Single-residue swaps in a minibinder against the molybdopterin synthase sulfur carrier subunit

The target was the molybdopterin synthase sulfur carrier subunit from Eubacteriales.

Target sequence: MVGLMEKLNITVNLLGYLMWCPTGRGKEHRLEVDKGAKIADVLNKLNVPPEQIHVILKNGKNVDKNTALSEGDIITVSPVVAGG

Starting binder: SMSAKELIAEAYKILAQQVEVGMELAEIPEDDREARAEKKAELQKLIDEAEAVAEMAEARLKKEKDPKLRKGLRTVISHLKFANKVLRKLIAE

Computed backbone of the complex, before any changes:
């Protein structure tokens, strides 16, 4: 039964104008999510439209929205921003 | 007149400025009303510039035939309009 009640603690950093999407607003969001949750599930909960996202980093590595989450993950989400 | 590539580059420049200035606003204490008002005015200027570039990009899209440039123009129009929608709410409160 432990796995069925297991939660993961993660941090989501929303950059730029994305930080204004969630109702509570803000750059940093510390969330408790169910084991097996994906990045897309969390972004949907935070009201971040997937079409406005350019880069997703999981612990500094570029990943896609279907990537599974692990305990202690730090997710950074950036809007379309030119590299210059 | 600006080319499609120039409009796309300008759009990304404005988006980057909107991100930077928006982050600066978030760092200003809520009780510093004068500093926040000045930053909101700066954001509003960027919102107006973004709207102008989006309009130029829409006009260019009507005559652009290169599929890559057409995709680029549609992409930046979408991002400029979304960023403006979000930032207008932030400026209004």
């Amino acid at each position: 039964m432990v796995g069925l009640m297991e939660k993961l603690n993660i941090t989501v950093n929303l950059l730029g104008y994305l930080m204004w999407c969630p109702t509570g607003r803000g750059k940093e969001h510390r969330l408790e999510v169910d084991k097996g949750a994906k990045i897309a599930d969390v972004l949907n909960k935070l009201n971040v439209p997937p079409e406005q996202i350019h880069v997703i980093l999981k612990n500094g590595k570029n990943v896609d929205k279907n990537t599974a989450l692990s305990e202690g993950d730090i997710i950074t989400v950036s809007p379309v921003v030119a590299g210059g | 007149s600006m080319s499609a590539k120039e409009l796309i580059a300008e759009a990304y420049k404005i988006l980057a400025q909107q991100v930077e200035v928006g982050m600066e606003l978030a760092e200003i204490p809520e009780d510093d009303r004068e500093a926040r008002a000045e930053k909101k005015a700066e954001l509003q200027k960027l919102i107006d510039e973004a709207e102008a570039v989006a309009e130029m990009a829409e006009a260019r899209l009507k005559k652009e035939k290169d599929p890559k440039l057409r995709k680029g123009l549609r992409t930046v129009i979408s991002h400029l309009k979304f960023a403006n929608k979000v930032l207008r709410k932030l400026i209004a409160e």

All structures and all changes in binding described here came from computation, and none was measured.

Step 1. The swap F82H replaced a phenylalanine in helix 3 of the starting binder, whose placement on the target was too uncertain to assign contacts. It was predicted to impair binding, and the starting design remained the parent. The variant could not be placed reliably either, so no contact explained the result.

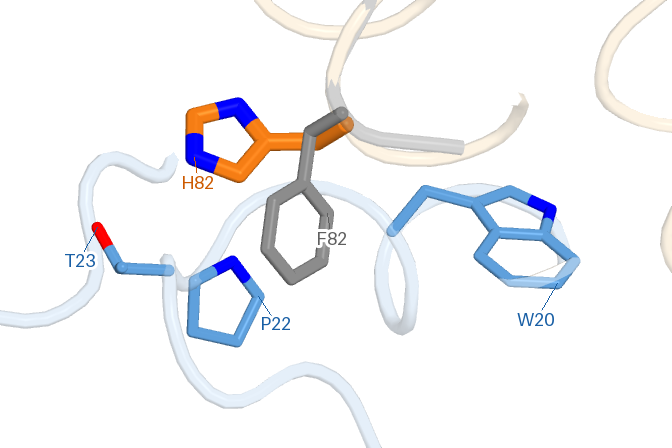
Binder swap F82H near target W20, P22 and T23, with the old binder laid onto the new pose, the old side chain in gray, the new one in orange and target residues in blue. These views use one predicted model apiece and draw its polar contacts as dashes; the text counts only contacts that most of the models share.

Step 2. H79Q changed a helix 3 histidine whose contacts were likewise unknown. Predicted affinity rose sharply, and the variant became the parent. Binder Q79 lay against target Y17 and hydrogen-bonded both to it and to the backbone of target V80. A flexible side chain ending in an amide probably reached these partners more easily than a rigid ring could.

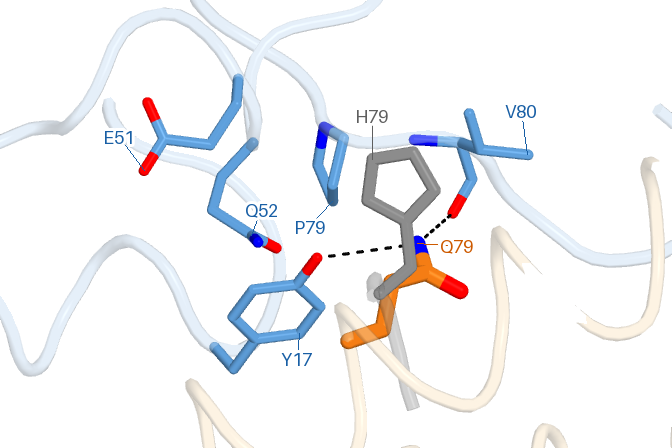
Binder swap H79Q with target Y17, E51, Q52, P79 and V80.

Step 3. L87F altered a helix 3 leucine that rested on target W20. The swap was predicted to be beneficial and was carried forward. F87 touched target Y17 as well as W20, and binder V19 also came into contact with W20. The broader ring appeared to span the two target aromatics better than leucine had.

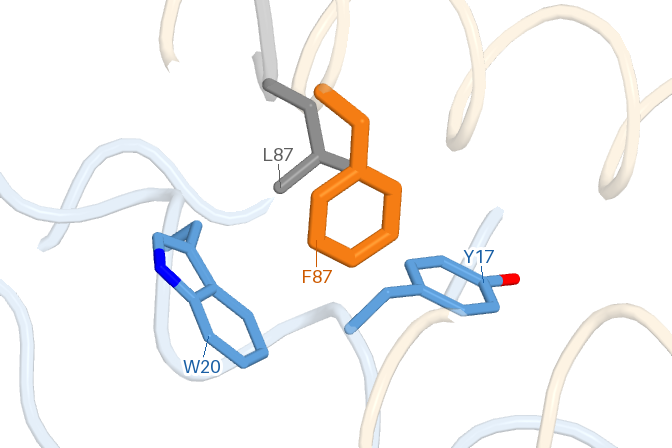
Binder swap L87F beside target Y17 and W20.

Step 4. V86F replaced the adjacent valine, which also touched target W20. This was predicted to be severely damaging, and the parent was retained. F86 kept W20 and added target C21, so the contacts alone did not account for the loss. A bulky, rigid ring may have fitted poorly in the space available.

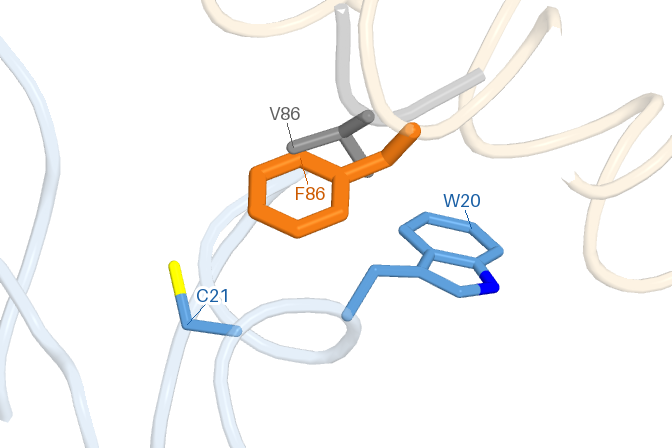
Binder swap V86F beside target W20 and C21.

Step 5. F82L exchanged the helix 3 ring that now sat among target Y17, C21, P49 and Q52. Predicted affinity fell steeply, and F82 was kept. Leucine still met Y17, P49 and Q52 but no longer reached C21. The site seemed to need the size and flat face of phenylalanine in addition to its hydrophobicity.

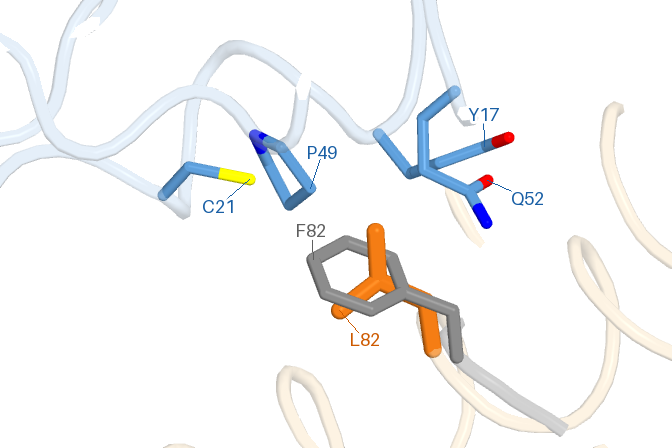
Binder swap F82L among target Y17, C21, P49 and Q52.

Step 6. E93K reversed the charge of the binder's C-terminal loop residue, which formed a salt bridge with target R25. The variant was inferior to the parent by the score and was set aside. K93 brought a positive charge close to the arginine, probably turning an attraction into a repulsion.

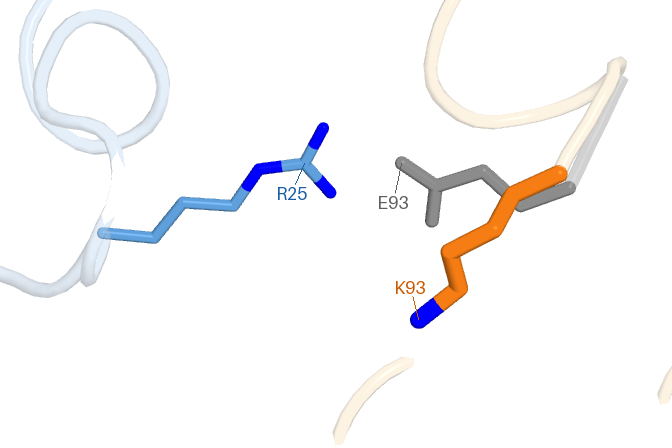
Binder swap E93K with target R25.

Step 7. Y12M replaced a helix 1 tyrosine that lay against target V80 and V81. The swap was predicted to be neutral, and the parent stood. Methionine only grazed V81, which suggested that the tyrosine's packing on these valines contributed little.

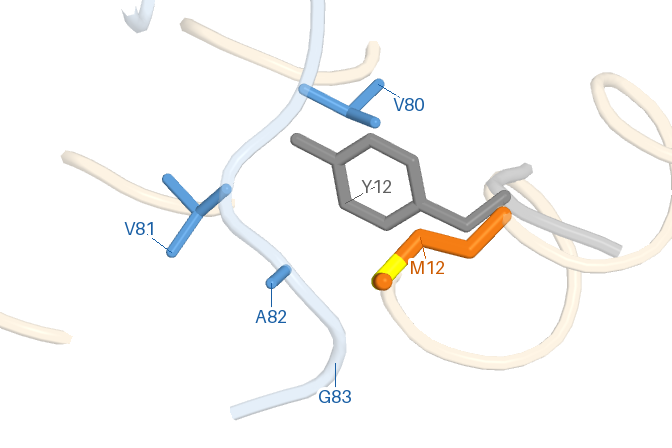
Binder swap Y12M near target V80, V81, A82 and G83.

Step 8. Q79H returned histidine to the helix 3 position where glutamine touched target Y17 and hydrogen-bonded to the backbone of target V80. It was predicted to be strongly deleterious and was dropped. H79 formed hydrogen bonds to target Q52 and the backbone of target P79, but it no longer touched Y17. The new bonds apparently did not make up for leaving the tyrosine.

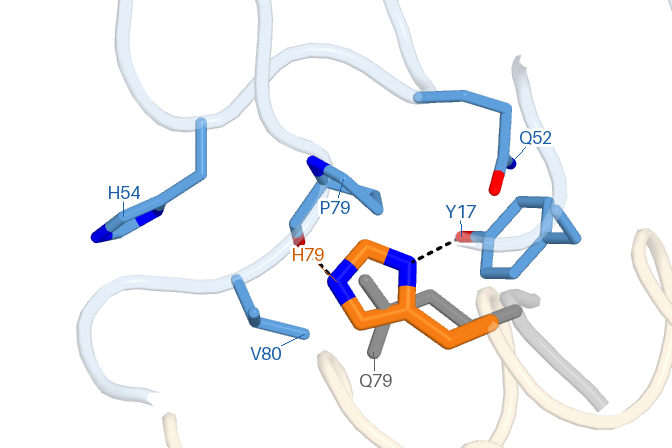
Binder swap Q79H with target Y17, Q52, H54, P79 and V80.

Step 9. Y12K put a charged residue in place of the helix 1 tyrosine that contacted target V80 and V81. Predicted affinity was essentially unchanged, and Y12 stayed. Lysine made no persistent contact with the target, a further sign that this position was peripheral to the interface.

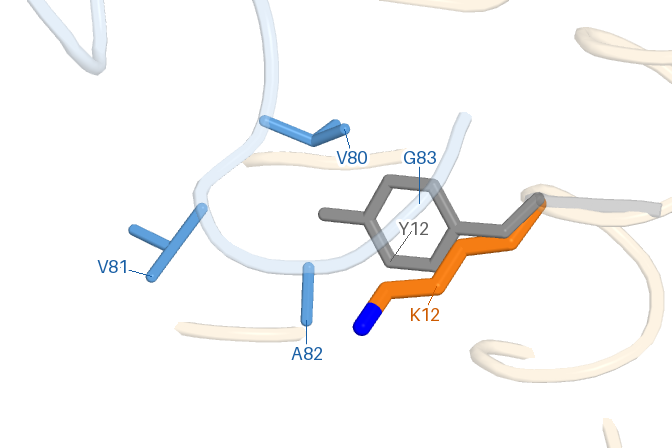
Binder swap Y12K near target V80, V81, A82 and G83.

Step 10. Q79F exchanged the glutamine that met target Y17 and the V80 backbone for a nonpolar ring. By the score the variant was far inferior, and the parent was kept. F79 rested on target P79 and V80, with neither the Y17 contact nor a hydrogen bond. Like histidine, phenylalanine seemed to have an unsuitable shape for lying along Y17, and it offered the backbone no donor.

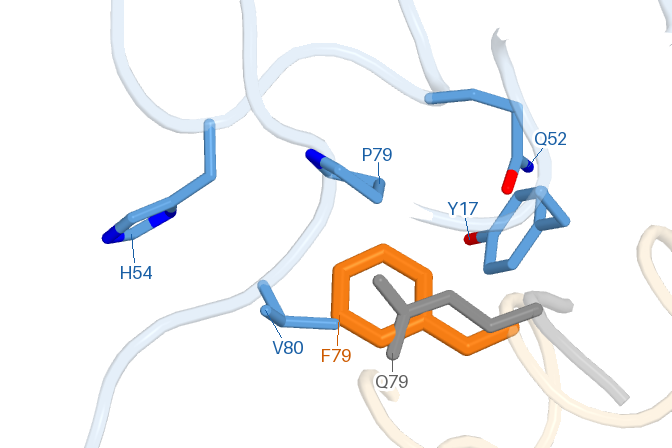
Binder swap Q79F with target Y17, Q52, H54, P79 and V80.

Step 11. V86L lengthened the helix 3 side chain that leaned on target W20. The swap was predicted to improve binding, and the variant became the parent. L86 contacted target Y17, W20 and C21. Leucine was probably long and flexible enough to reach Y17, which neither valine nor phenylalanine had touched from this position. Its greater helix propensity relative to valine may also have helped.

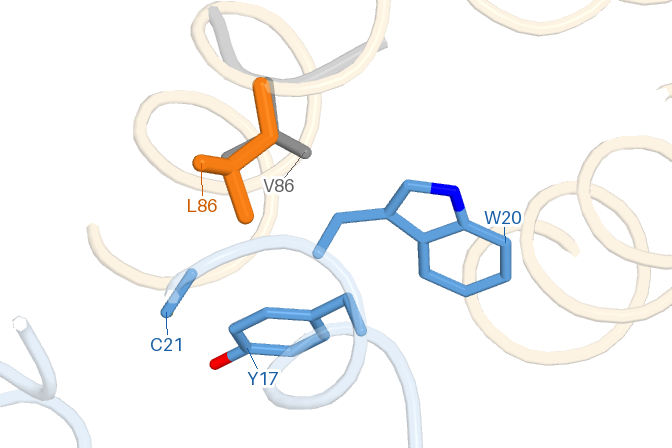
Binder swap V86L beside target Y17, W20 and C21.

Step 12. Q79R replaced the glutamine, which in this parent lay on target Y17 and hydrogen-bonded to the backbone of target P79. It was predicted to be tolerated, with no clear gain, and was not adopted. R79 stayed against Y17 and formed hydrogen bonds to it and to the backbone of target Q52 and P79. Arginine seemed to fill the same role as glutamine, with the added bonds perhaps offset by the cost of confining a long, charged side chain.

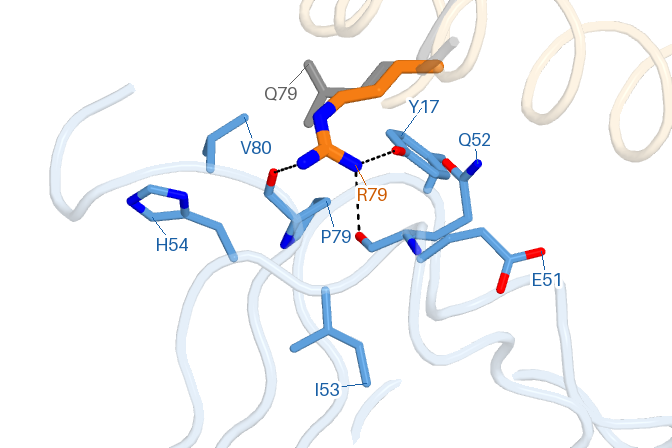
Binder swap Q79R with target Y17, E51, Q52, I53, H54, P79 and V80.

Step 13. F87I put a branched aliphatic residue in place of the helix 3 ring that spanned target Y17 and W20. Predicted affinity fell, and F87 was retained. I87 touched only W20, while binder L86 lost target Y17 and binder M23 lost W20. New contacts joined binder M23 to target K27 and binder L90 to target R25, and binder Q79 hydrogen-bonded to Y17. These apparently did not compensate for the thinner packing around the two aromatics.

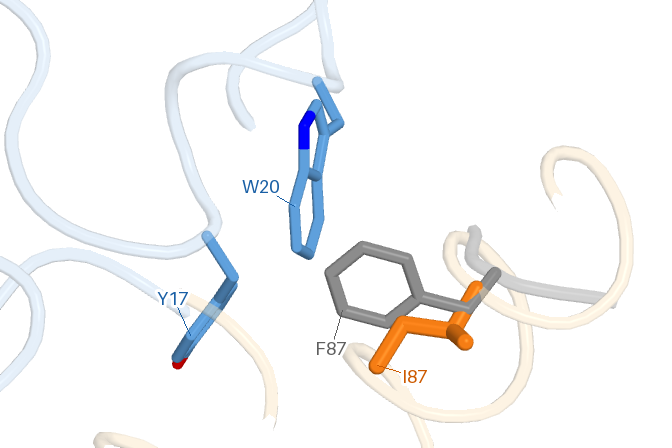
Binder swap F87I beside target Y17 and W20.

Step 14. F87D substituted aspartate for the same ring on target Y17 and W20. It was predicted to impair binding severely and was discarded. The binder could no longer be placed on the target with confidence, so the new contacts were unknown. A short, charged side chain would be expected to lose the aromatic packing and to be costly to bury there.

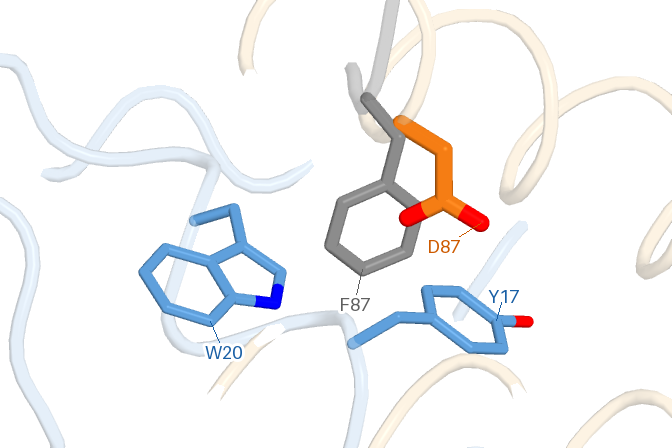
Binder swap F87D with target Y17 and W20.

Step 15. M23E changed a helix 1 methionine that lay across target M19 and W20. The variant was level with the parent by the score and was not carried forward. E23 preserved both contacts and added a salt bridge with target K27. Its methylene groups probably supplied part of the original packing, while the salt bridge may only have repaid the cost of partly removing the charge from water.

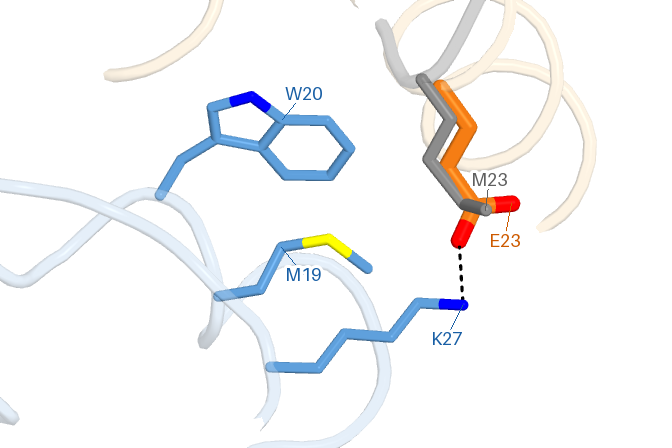
Binder swap M23E with target M19, W20 and K27.

Step 16. Q79K placed lysine where glutamine touched target Y17 and bonded to the backbone of target P79. The effect was predicted to be neutral, and Q79 remained. Like arginine, K79 lay along Y17 and hydrogen-bonded to it and to the backbone of target Q52 and P79. A flexible chain tipped with a donor therefore appeared to matter more here than charge.

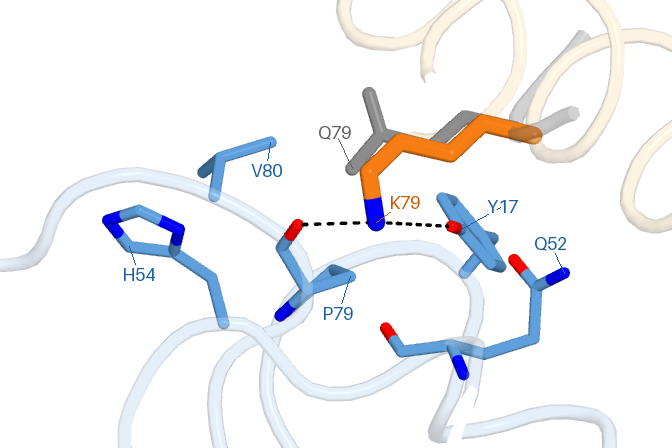
Binder swap Q79K with target Y17, Q52, H54, P79 and V80.

Step 17. V19F enlarged a helix 1 valine that sat against target G16, Y17 and W20. Predicted affinity fell by a wide margin, and the parent was unchanged. F19 touched target G16, M19 and W20 but not Y17. Binder A83 also lost Y17, and binder Q79 lost its bond to the target P79 backbone, while binder Y12 gained target V81 and A82 and binder T75 gained target V80. The ring may have been too large for the site and shifted the whole binder.

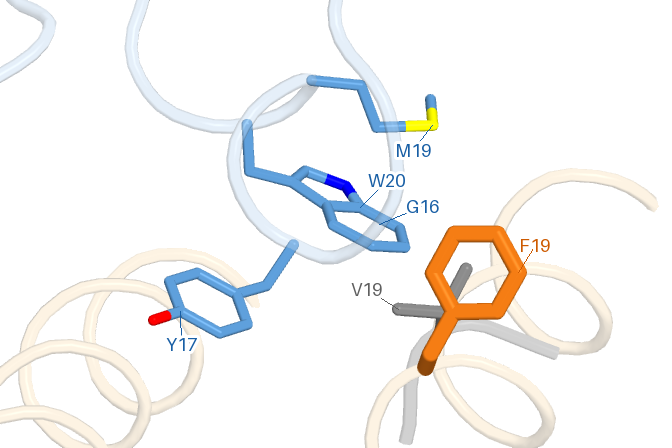
Binder swap V19F among target G16, Y17, M19 and W20.

Step 18. V19E introduced an acid in place of the same valine on target G16, Y17 and W20. It was predicted to be highly damaging, and V19 was kept. E19 touched only G16. Binder Q79 traded its bond to the target P79 backbone for one to Y17, and binder Y12 and T75 gained target V81 and V80, respectively. Together with the phenylalanine result, this suggested that the site needed a side chain both compact and nonpolar.

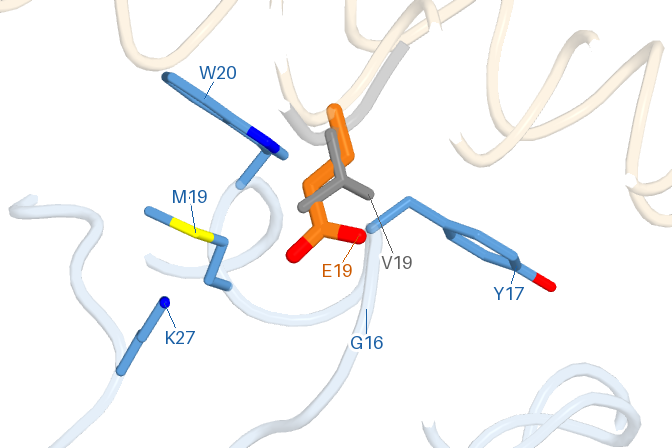
Binder swap V19E among target G16, Y17, M19, W20 and K27.

The best design overall was H79Q/V86L/L87F. It was far superior to the starting binder by the score, and its interface was predicted with confidence.

Final binder: SMSAKELIAEAYKILAQQVEVGMELAEIPEDDREARAEKKAELQKLIDEAEAVAEMAEARLKKEKDPKLRKGLRTVISQLKFANKLFRKLIAE

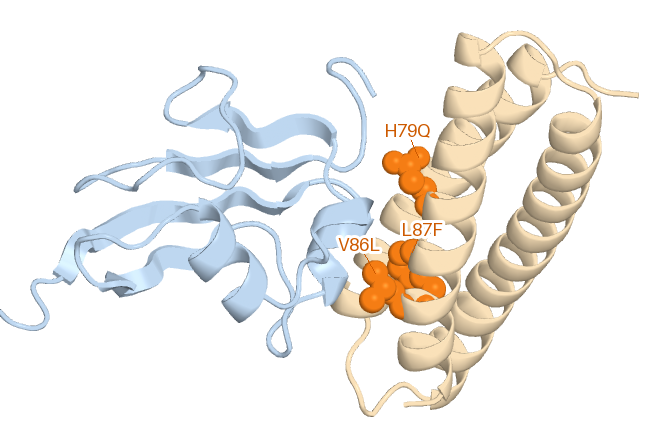
The whole final complex, with the target in pale blue, the binder in pale orange and the side chains that differ from the start as orange spheres.

The predictions favored a binder that surrounded target Y17 and W20 with closely fitted nonpolar side chains from helices 1 and 3. Among the residues tried, the best were a compact valine at binder position 19, a leucine at 86 and a phenylalanine at 87, each touching both aromatics. A phenylalanine at 82 extended this patch across target C21, P49 and Q52. Binder L15, T75, S78, A83 and L90 also contacted the target in the final model, but they were not varied, so their preferences remained unknown.

For polar contacts, the predictions favored a flexible hydrogen-bond donor at binder position 79 that could lie along target Y17 and reach the target backbone, with glutamine, arginine and lysine serving about equally. They also preferred glutamate to lysine at binder position 93, opposite target R25. Binder position 12 accepted methionine or lysine, and position 23 accepted glutamate. The choices to avoid for predicted affinity were a ring at 19, 79 or 86, an acid at 19 or 87, a smaller residue in place of phenylalanine at 82 or 87, and a positive charge at 93.